The target is NirD, the small subunit of a bacterial nitrite reductase.

Target sequence: MEARSARACWETDVDSPADGRSIDLGTVDAIPVGEGRAYRVGGKTVAVFRPRDGRLYALDNRCPHRAGSLADGIVGGGAVICPLHGWKFELASGRCLNESARVRSYPVVLMDGRMILLLEGEA

Starting binder sequence: QPLFIELVFDGKNYTIQISYPASALSKRMAKRIIELIEMALKKNKKFDPKSRKEAKKLIKLLRKKQ

The two are predicted to dock like this:
């Protein structure tokens, strides 16, 4: 169990994937409903979101505007709002809804209470 | 057209939840998702026939992406 502190760049480190295609991020209960958490995987940080609809979504954590942490953003209406300058990203696609930008999205599978992140192969 | 693929646990049946546009899936990701679904079907011998039917339908959809 991790100690929780202020909203800073707190990340959960995860072991390397067995074949570089999928990573077990641990129990879904680590993410309170309505929130997101940052996971450091293989040299990048992925934000995983658990909106109130019970689905899981994963985006690159770094907002392209000023590198804000999307995991710390406000989740609602199928989107996350970056806490720095209010750029709004659609959770399903990573598309910014109010600017011409996007972040990469990743499939995340909830299976037997565990979150399994799928990576785009070796890329 | 985004495709959101969802099978969820309803308190009695083990299912897989995926909410991701099918158009964005690579062949390798689709293959891995199929493997995960097949693993879940083998692991959960108590089945809701509707959930099993949905899982097989999803597998067929994912195989067409390949």
């Amino acid at each position: 169990m991790e100690a929780r502190s202020a909203r800073a760049c707190w990340e959960t480190d995860v072991d390397s994937p067995a074949d570089g295609r999928s990573i077990d991020l641990g129990t879904v209960d680590a993410i309170p409903v309505g929130e997101g958490r940052a996971y450091r995987v293989g040299g990048k940080t992925v934000a995983v979101f658990r909106p109130r609809d019970g689905r899981l979504y994963a985006l690159d954590n770094r907002c392209p505007h000023r590198a804000g942490s999307l995991a710390d953003g406000i989740v609602g209406g199928g989107a996350v709002i970056c806490p720095l300058h209010g750029w709004k990203f659609e959770l399903a696609s990573g598309r910014c809804l109010n600017e011409s930008a996007r972040v990469r999205s990743y499939p995340v599978v909830l299976m037997d209470g565990r979150m399994i992140l799928l990576l785009e192969g070796e890329a | 057209q985004p495709l959101f693929i969802e099978l969820v646990f309803d308190g009695k049946n083990y299912t897989i939840q995926i909410s991701y546009p099918a158009s964005a899936l690579s062949k390798r990701m689709a293959k891995r998702i199929i493997e995960l679904i097949e693993m879940a079907l083998k692991k959960n011998k108590k089945f809701d026939p509707k959930s099993r039917k949905e899982a097989k339908k999803l597998i067929k959809l994912l195989r067409k992406k390949q």

The structures and changes in binding described here were all predicted by computation, and none was measured.

The first round made two mutations in the binder, Q17K and L36D. Q17, on the second strand, hydrogen-bonded to the backbone of target G54 and L110 and lay against R55 and L110, while L36, on the first helix, touched target V109 and M111. The variant scored below the starting design, which remained the baseline. No binding mode could be placed reliably. An aspartate against nonpolar side chains and a lysine beside an arginine were both plausible liabilities.

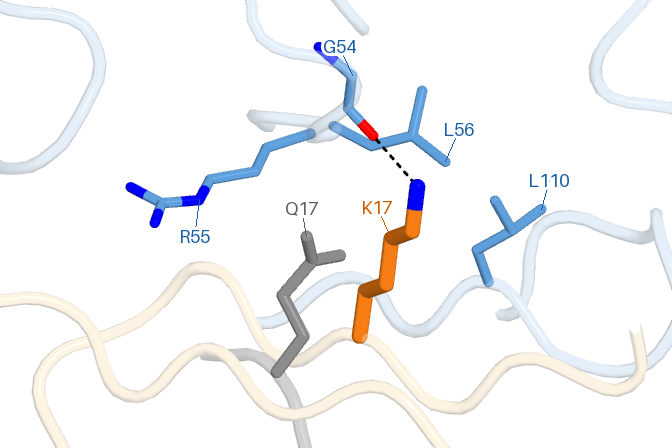
Q17K near target G54, R55, L56 and L110, with the old side chain in gray, the new one in orange and the target's residues in blue. Each close-up shows one of several predicted models, with close polar atoms joined by dashes; the text counts only contacts that most of the models share.

Round two paired R28E with E35K on the first helix. R28 had contacted target R21 despite their shared positive charge, and E35 only grazed that residue. The pair scored about level with the baseline and was dropped. E28 bonded to the backbone of target G20 but sat near D19, perhaps trading one repulsion for another, while K35 met target D13.

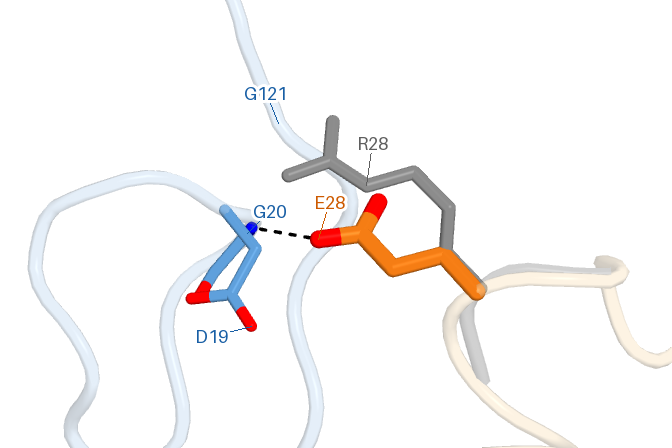
R28E with target D19, G20 and G121, the old binder laid onto the new pose.

Y14F, Q17E and K43L came next. Y14 had rested on target M111 and D112, Q17 bonded to G54 and L110, and K43 formed a salt bridge with D112. This combination scored below the baseline, and its position on the target was uncertain. Leucine could not replace the lysine's charge pairing, although altering Q17 may have mattered as much.

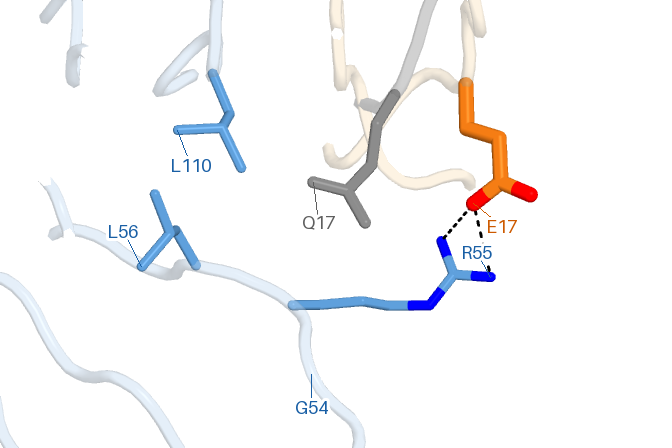
Q17E with target G54, R55, L56 and L110.

Round four combined Q17M, L25Y and M39F. Besides the bonded glutamine, it replaced a loop leucine touching target P107 and a helix methionine touching M111. It scored below the baseline, again without a dependable model of the complex. Methionine lacks glutamine's hydrogen-bonding amide, and the two new rings may have been hard to accommodate.

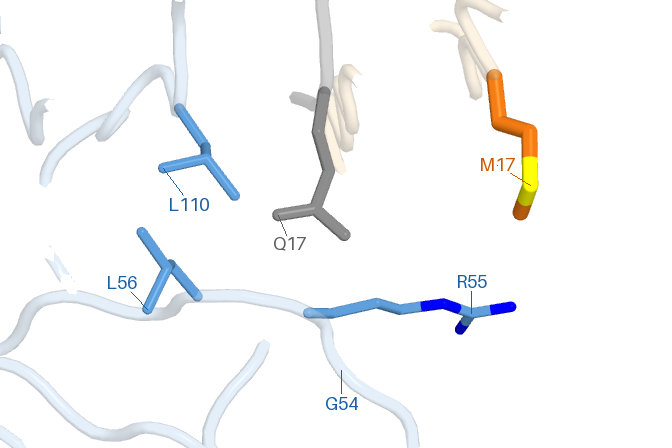
Q17M with target G54, R55, L56 and L110, the variant laid onto the earlier design's pose.

In round five the mutations were E6D, Y14H and S19Y. E6 had no lasting contact, Y14 lay on target M111 and D112, and the small S19 faced target R55 and Y57. The variant scored above the baseline and replaced it. Y19 lay against both neighbors and hydrogen-bonded to R55, whereas H14 only brushed D112 and D6 stayed free. A ring covers the flat faces of arginine and tyrosine better than serine can, making S19Y the likeliest contributor, though it was not tested alone.

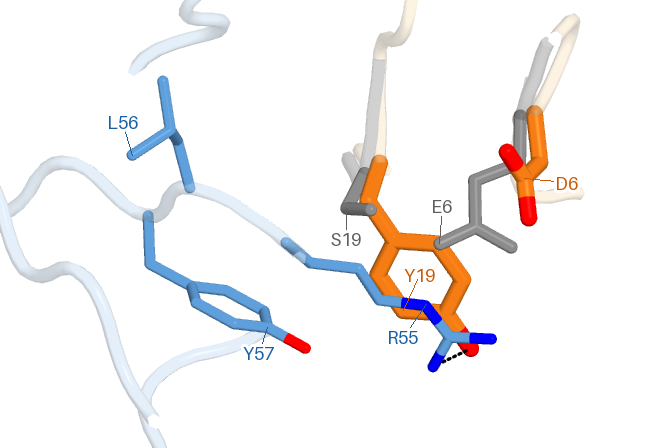
S19Y and E6D with target R55, L56 and Y57.

Round six introduced I16F, M29I and R32Q. I16 had touched target M111, M29 lay among P107, L118, L119 and E120, and R32 bonded to S22 and touched L118. Scoring above the baseline, all three were carried forward. F16 reached target V109 as well as M111, I29 kept the methionine's partners, and Q32 settled against R21 and L118. Binder Y20 also gained a hydrogen bond to target S105. Fuller nonpolar coverage and one less positive charge near target R21 could both have helped.

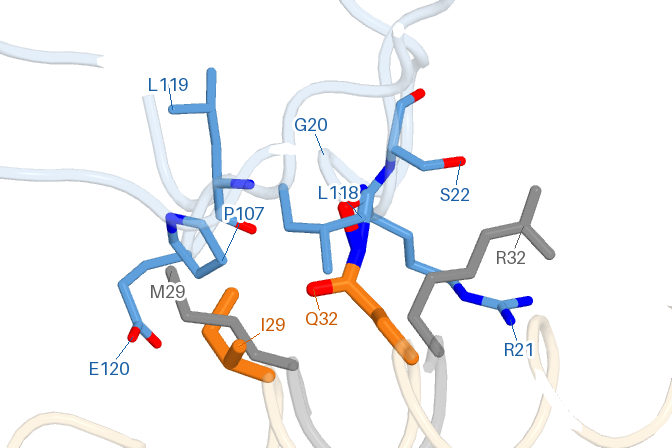
M29I and R32Q with target G20, R21, S22, P107, L118, L119 and E120.

D10S and A24L, in round seven, changed a strand residue and a loop residue that made no regular contact with the target. The result scored above the baseline and took its place. L24 now reached target S93, and binder T15 gained a hydrogen bond to the backbone of D112. S10 remained out of contact, so the longer leucine, extending the edge of the interface, offered the more direct explanation.

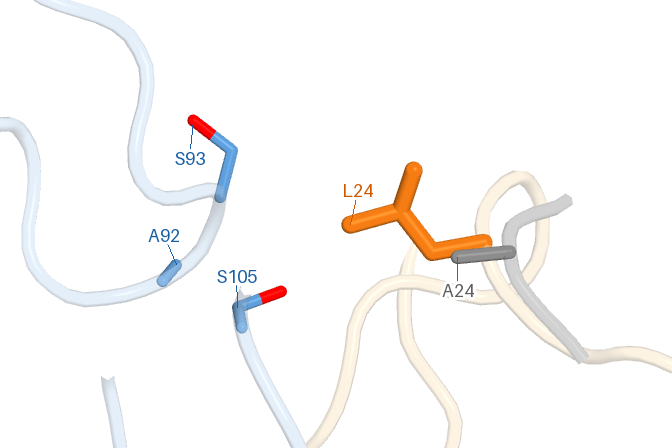
A24L with target A92, S93 and S105.

The eighth round brought Y19W, A40K and N44G. Y19 had lain on target R55 and Y57, A40 just reached M111, and N44 had no partner. The variant scored far below the baseline. Yet W19 added contact with target A92, and K40 touched M111 and formed a salt bridge with D112. Binder M39 lost its hold on M111, hinting that the lysine crowded this end of the helix, but the contacts did not account for so large a fall.

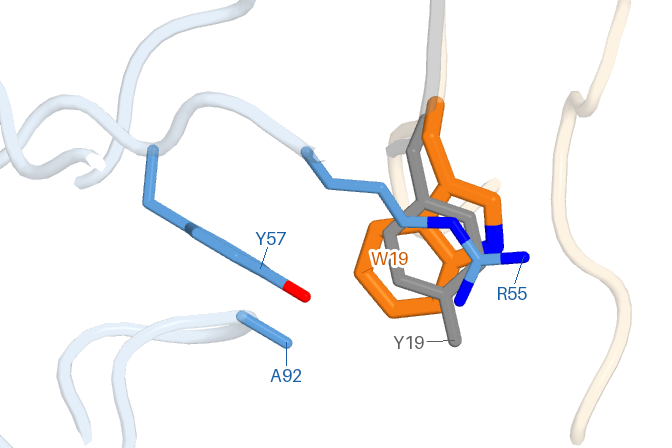
Y19W with target R55, Y57 and A92.

Round nine tested V8T and R28D. V8 was not in contact with the target, while R28 still stood near the positive target R21. This pair scored above the baseline and was retained. D28 hydrogen-bonded to the backbone of target G121, and binder Q32 exchanged a bond to the backbone of R21 for one to that of L119. D28 was itself near the negative E120, and glutamate had brought no gain in round two, so the short side chain's geometry may have mattered more than charge reversal alone.

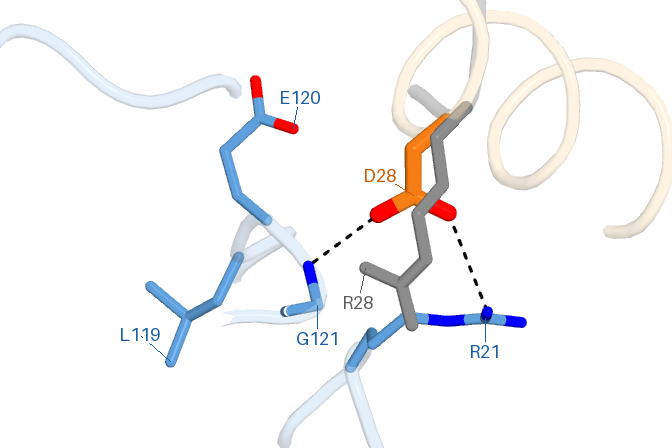
R28D with target R21, L119, E120 and G121.

N13G, K27P and M39L made up round ten. N13 had skimmed target D112, K27 had no partner, and M39 rested on target M111. The variant scored neither clearly above nor below the baseline and was not kept. L39 preserved the M111 contact, suggesting that either aliphatic side chain could serve, although binder Y20 lost a bond to S105.

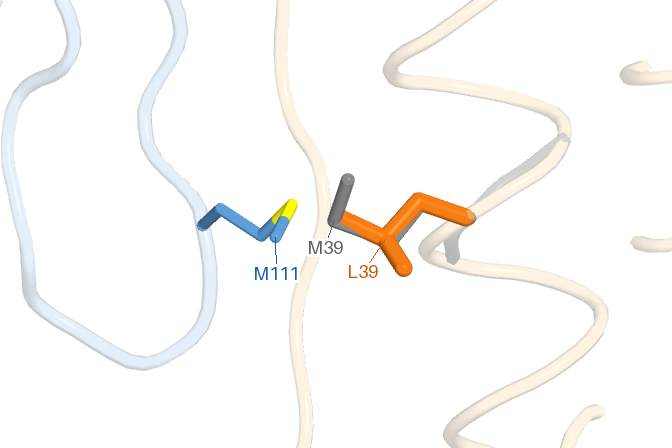
M39L with target M111.

Round eleven joined K27P to E54K, one in each helix and neither at a position that engaged the target. It scored much the same as the baseline, which stood. The new residues made no lasting contacts either, consistent with tolerance outside the interface.

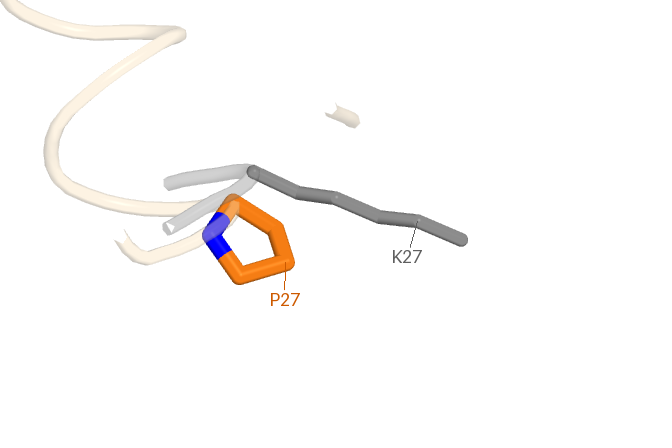
K27P, with no target residue close enough to be drawn.

In round twelve, D28E, L36Q and K43E all altered the first helix. D28 had bonded to target G121, L36 lay on V109 and L118, and K43 lightly touched D112. Together they scored below the baseline and were discarded. E28 lost the G121 bond and lay against the like-charged E120, Q36 put a polar amide on the leucine's nonpolar partners, and E43 only grazed M111. Binder M39 and Y20 also lost contacts. Each mutation offered a plausible chemical mismatch.

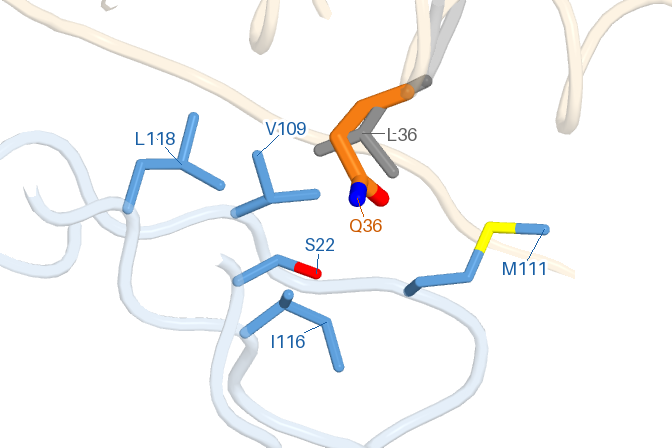
L36Q with target S22, V109, M111, I116 and L118.

Round thirteen shortened two strand residues through Q17N and Y20A. Q17 had bonded to target G54 and L110, and Y20 lay along S105, Y106 and P107 while hydrogen-bonding to S105. The variant scored far below the baseline. N17 kept the backbone pairing with L110 but lost G54, and A20 retained only a faint touch on P107. Neighboring binder residues rearranged, with P21 leaving target A92. Both replacements were probably too short to reach their former partners.

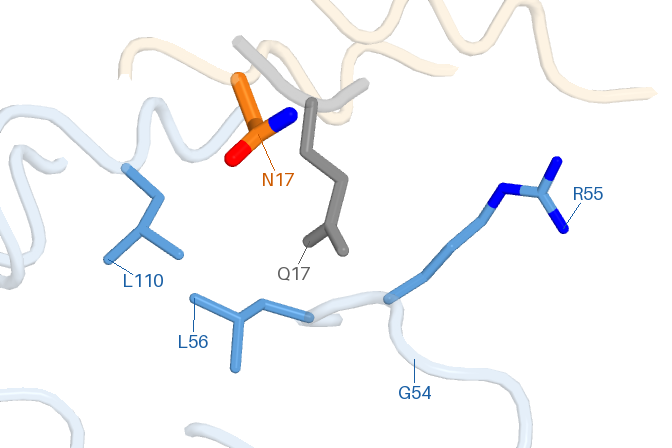
Q17N with target G54, R55, L56 and L110.

I18Y, D28L and A40Y followed. I18 had touched target V109, D28 bonded to G121, and A40 sat at the margin of M111. This set scored far below the baseline. Y18 spread onto target P107 and Y40 touched M111 and bonded to D112, but L28 lost the G121 bond and binder T15 lost its bond to the D112 backbone. The added bulk may have disturbed the fit at the expense of those bonds.

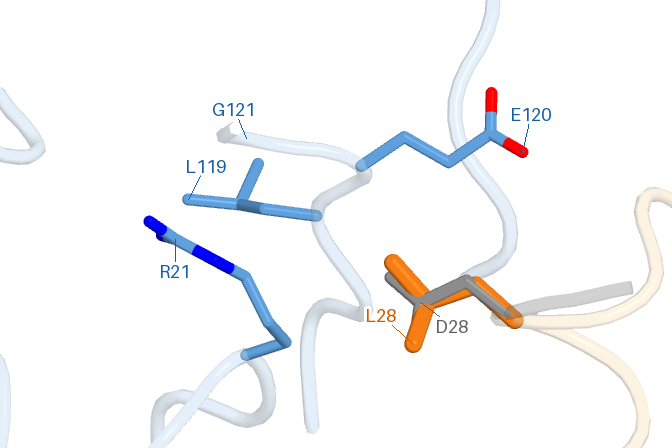
D28L with target R21, L119, E120 and G121.

Round fifteen combined Y19F, at the ring lying on target R55 and Y57, with K46G in a loop that made no contact. It scored on a par with the baseline and was set aside. F19 kept both partners, implying that the ring mattered more than the tyrosine's hydroxyl.

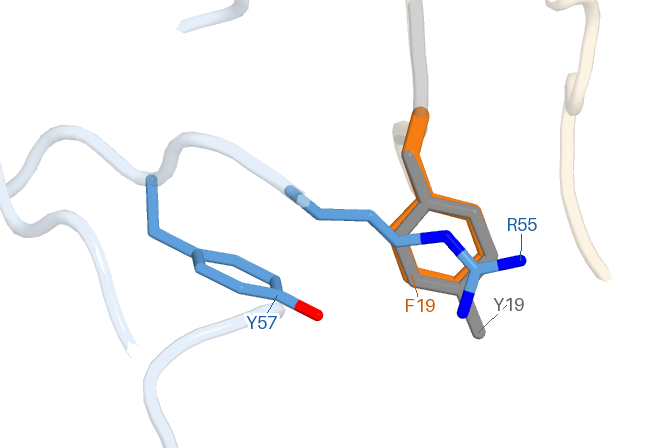
Y19F with target R55 and Y57.

The mutations of round sixteen were L3P, N13G and E35P. Of the old residues, only N13 reached the target, lightly at D112. The variant scored about even with the baseline, which was retained. Neither proline engaged the target. Binder L36 lost contact with L118, perhaps because the adjacent proline distorted the helix, but at no evident cost.

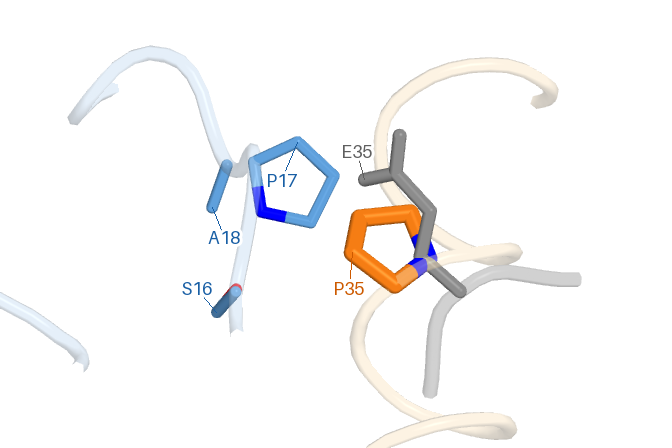
E35P with target S16, P17 and A18.

Round seventeen paired Y20F with L36M. Y20 had hydrogen-bonded to target S105 and covered S105 to P107, and L36 touched V109 and L118. These conservative mutations scored far below the baseline. F20, lacking the hydroxyl, lost the S105 bonds and touched only P107, while M36 swapped L118 for I116. Binder T15 and M39 lost contacts too. The hydroxyl may have fixed the ring in place, although the methionine could have shared the blame.

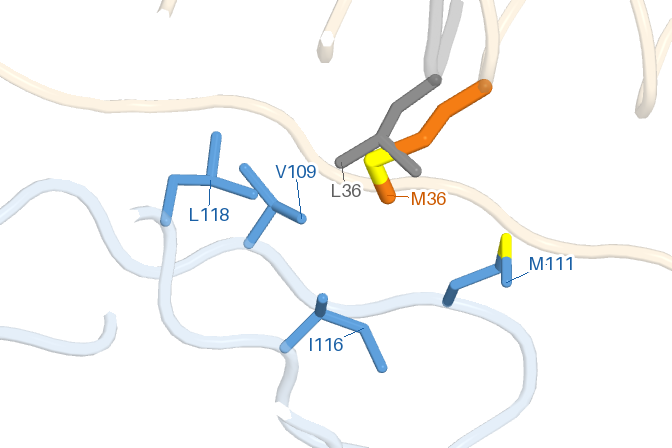
L36M with target V109, M111, I116 and L118.

Round eighteen made G11D, I18V and L58T. Only I18 had a steady target contact, with V109. The variant scored above the baseline and succeeded it. V18 kept that contact, binder F4 came to rest on target A92, and D11 and T58 stayed clear of the target. The smaller valine may have let the strands sit closer, but the contacts explained little of the gain.

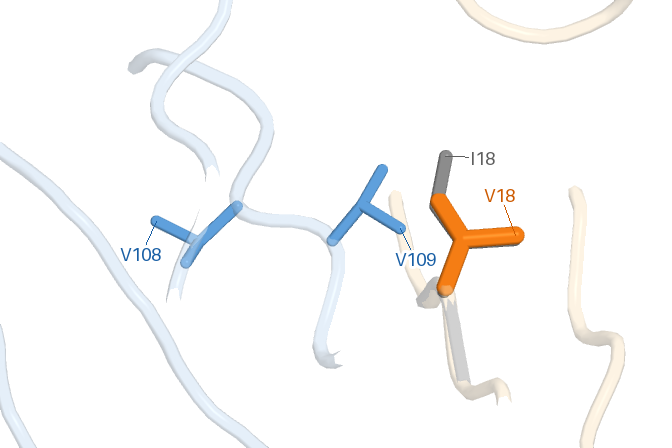
I18V with target V108 and V109.

In round nineteen, N13G and K46G placed glycines in two loops, where N13 had brushed target D112 and K46 had no partner. The pair scored about the same as the baseline and was not adopted. G13 still grazed D112 and G46 touched nothing, so neither side chain appeared important.

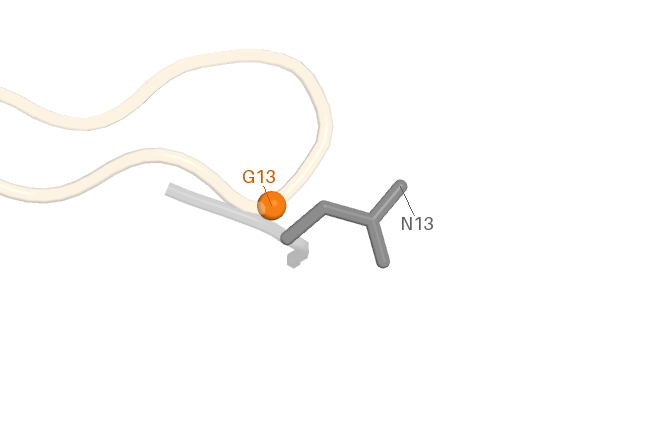
N13G, with no target residue close enough to be drawn.

The best design was therefore that of round eighteen, which accumulated the mutations of rounds five, six, seven, nine and eighteen. It scored far above the starting design, and its interface was confidently predicted.

Final binder sequence: QPLFIDLTFSDKNHTFQVYYPASLLSKDIAKQIIELIEMALKKNKKFDPKSRKEAKKTIKLLRKKQ

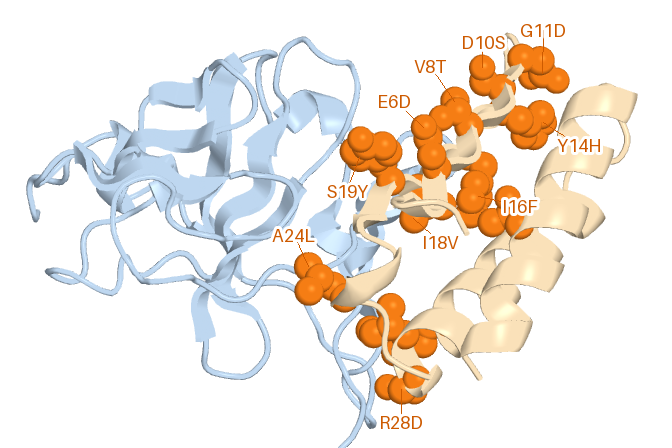
The whole final complex, with the target in pale blue, the binder in pale orange and side chains that differ from the start as orange spheres.

The predictions favored a binder whose second strand paired with the target backbone at L110 and D112, through binder Q17 and T15. Glutamine at 17 also reached target G54, and tyrosine at 20 bonded to S105 while covering P107. Every variant that replaced either scored lower, though always alongside other mutations. Position 19 suited tyrosine or phenylalanine against target R55 and Y57, and L24 extended the contact to S93.

The target's nonpolar surface of P107, V109, M111 and L118 was best covered by binder F16, a compact V18, I29, I33, L36 and methionine or leucine at 39. Around it, the final model placed binder Q32 on the backbone of target L119 and formed salt bridges from binder D6 to R55, D28 to R21 and K43 to D112, with D28 also bonding to G121. The predictions argued against replacing L36, especially with a polar residue, and against large side chains at 18 or 40. Added contacts were a poor guide by themselves, since the favored designs extended the interface while keeping its main hydrogen bonds.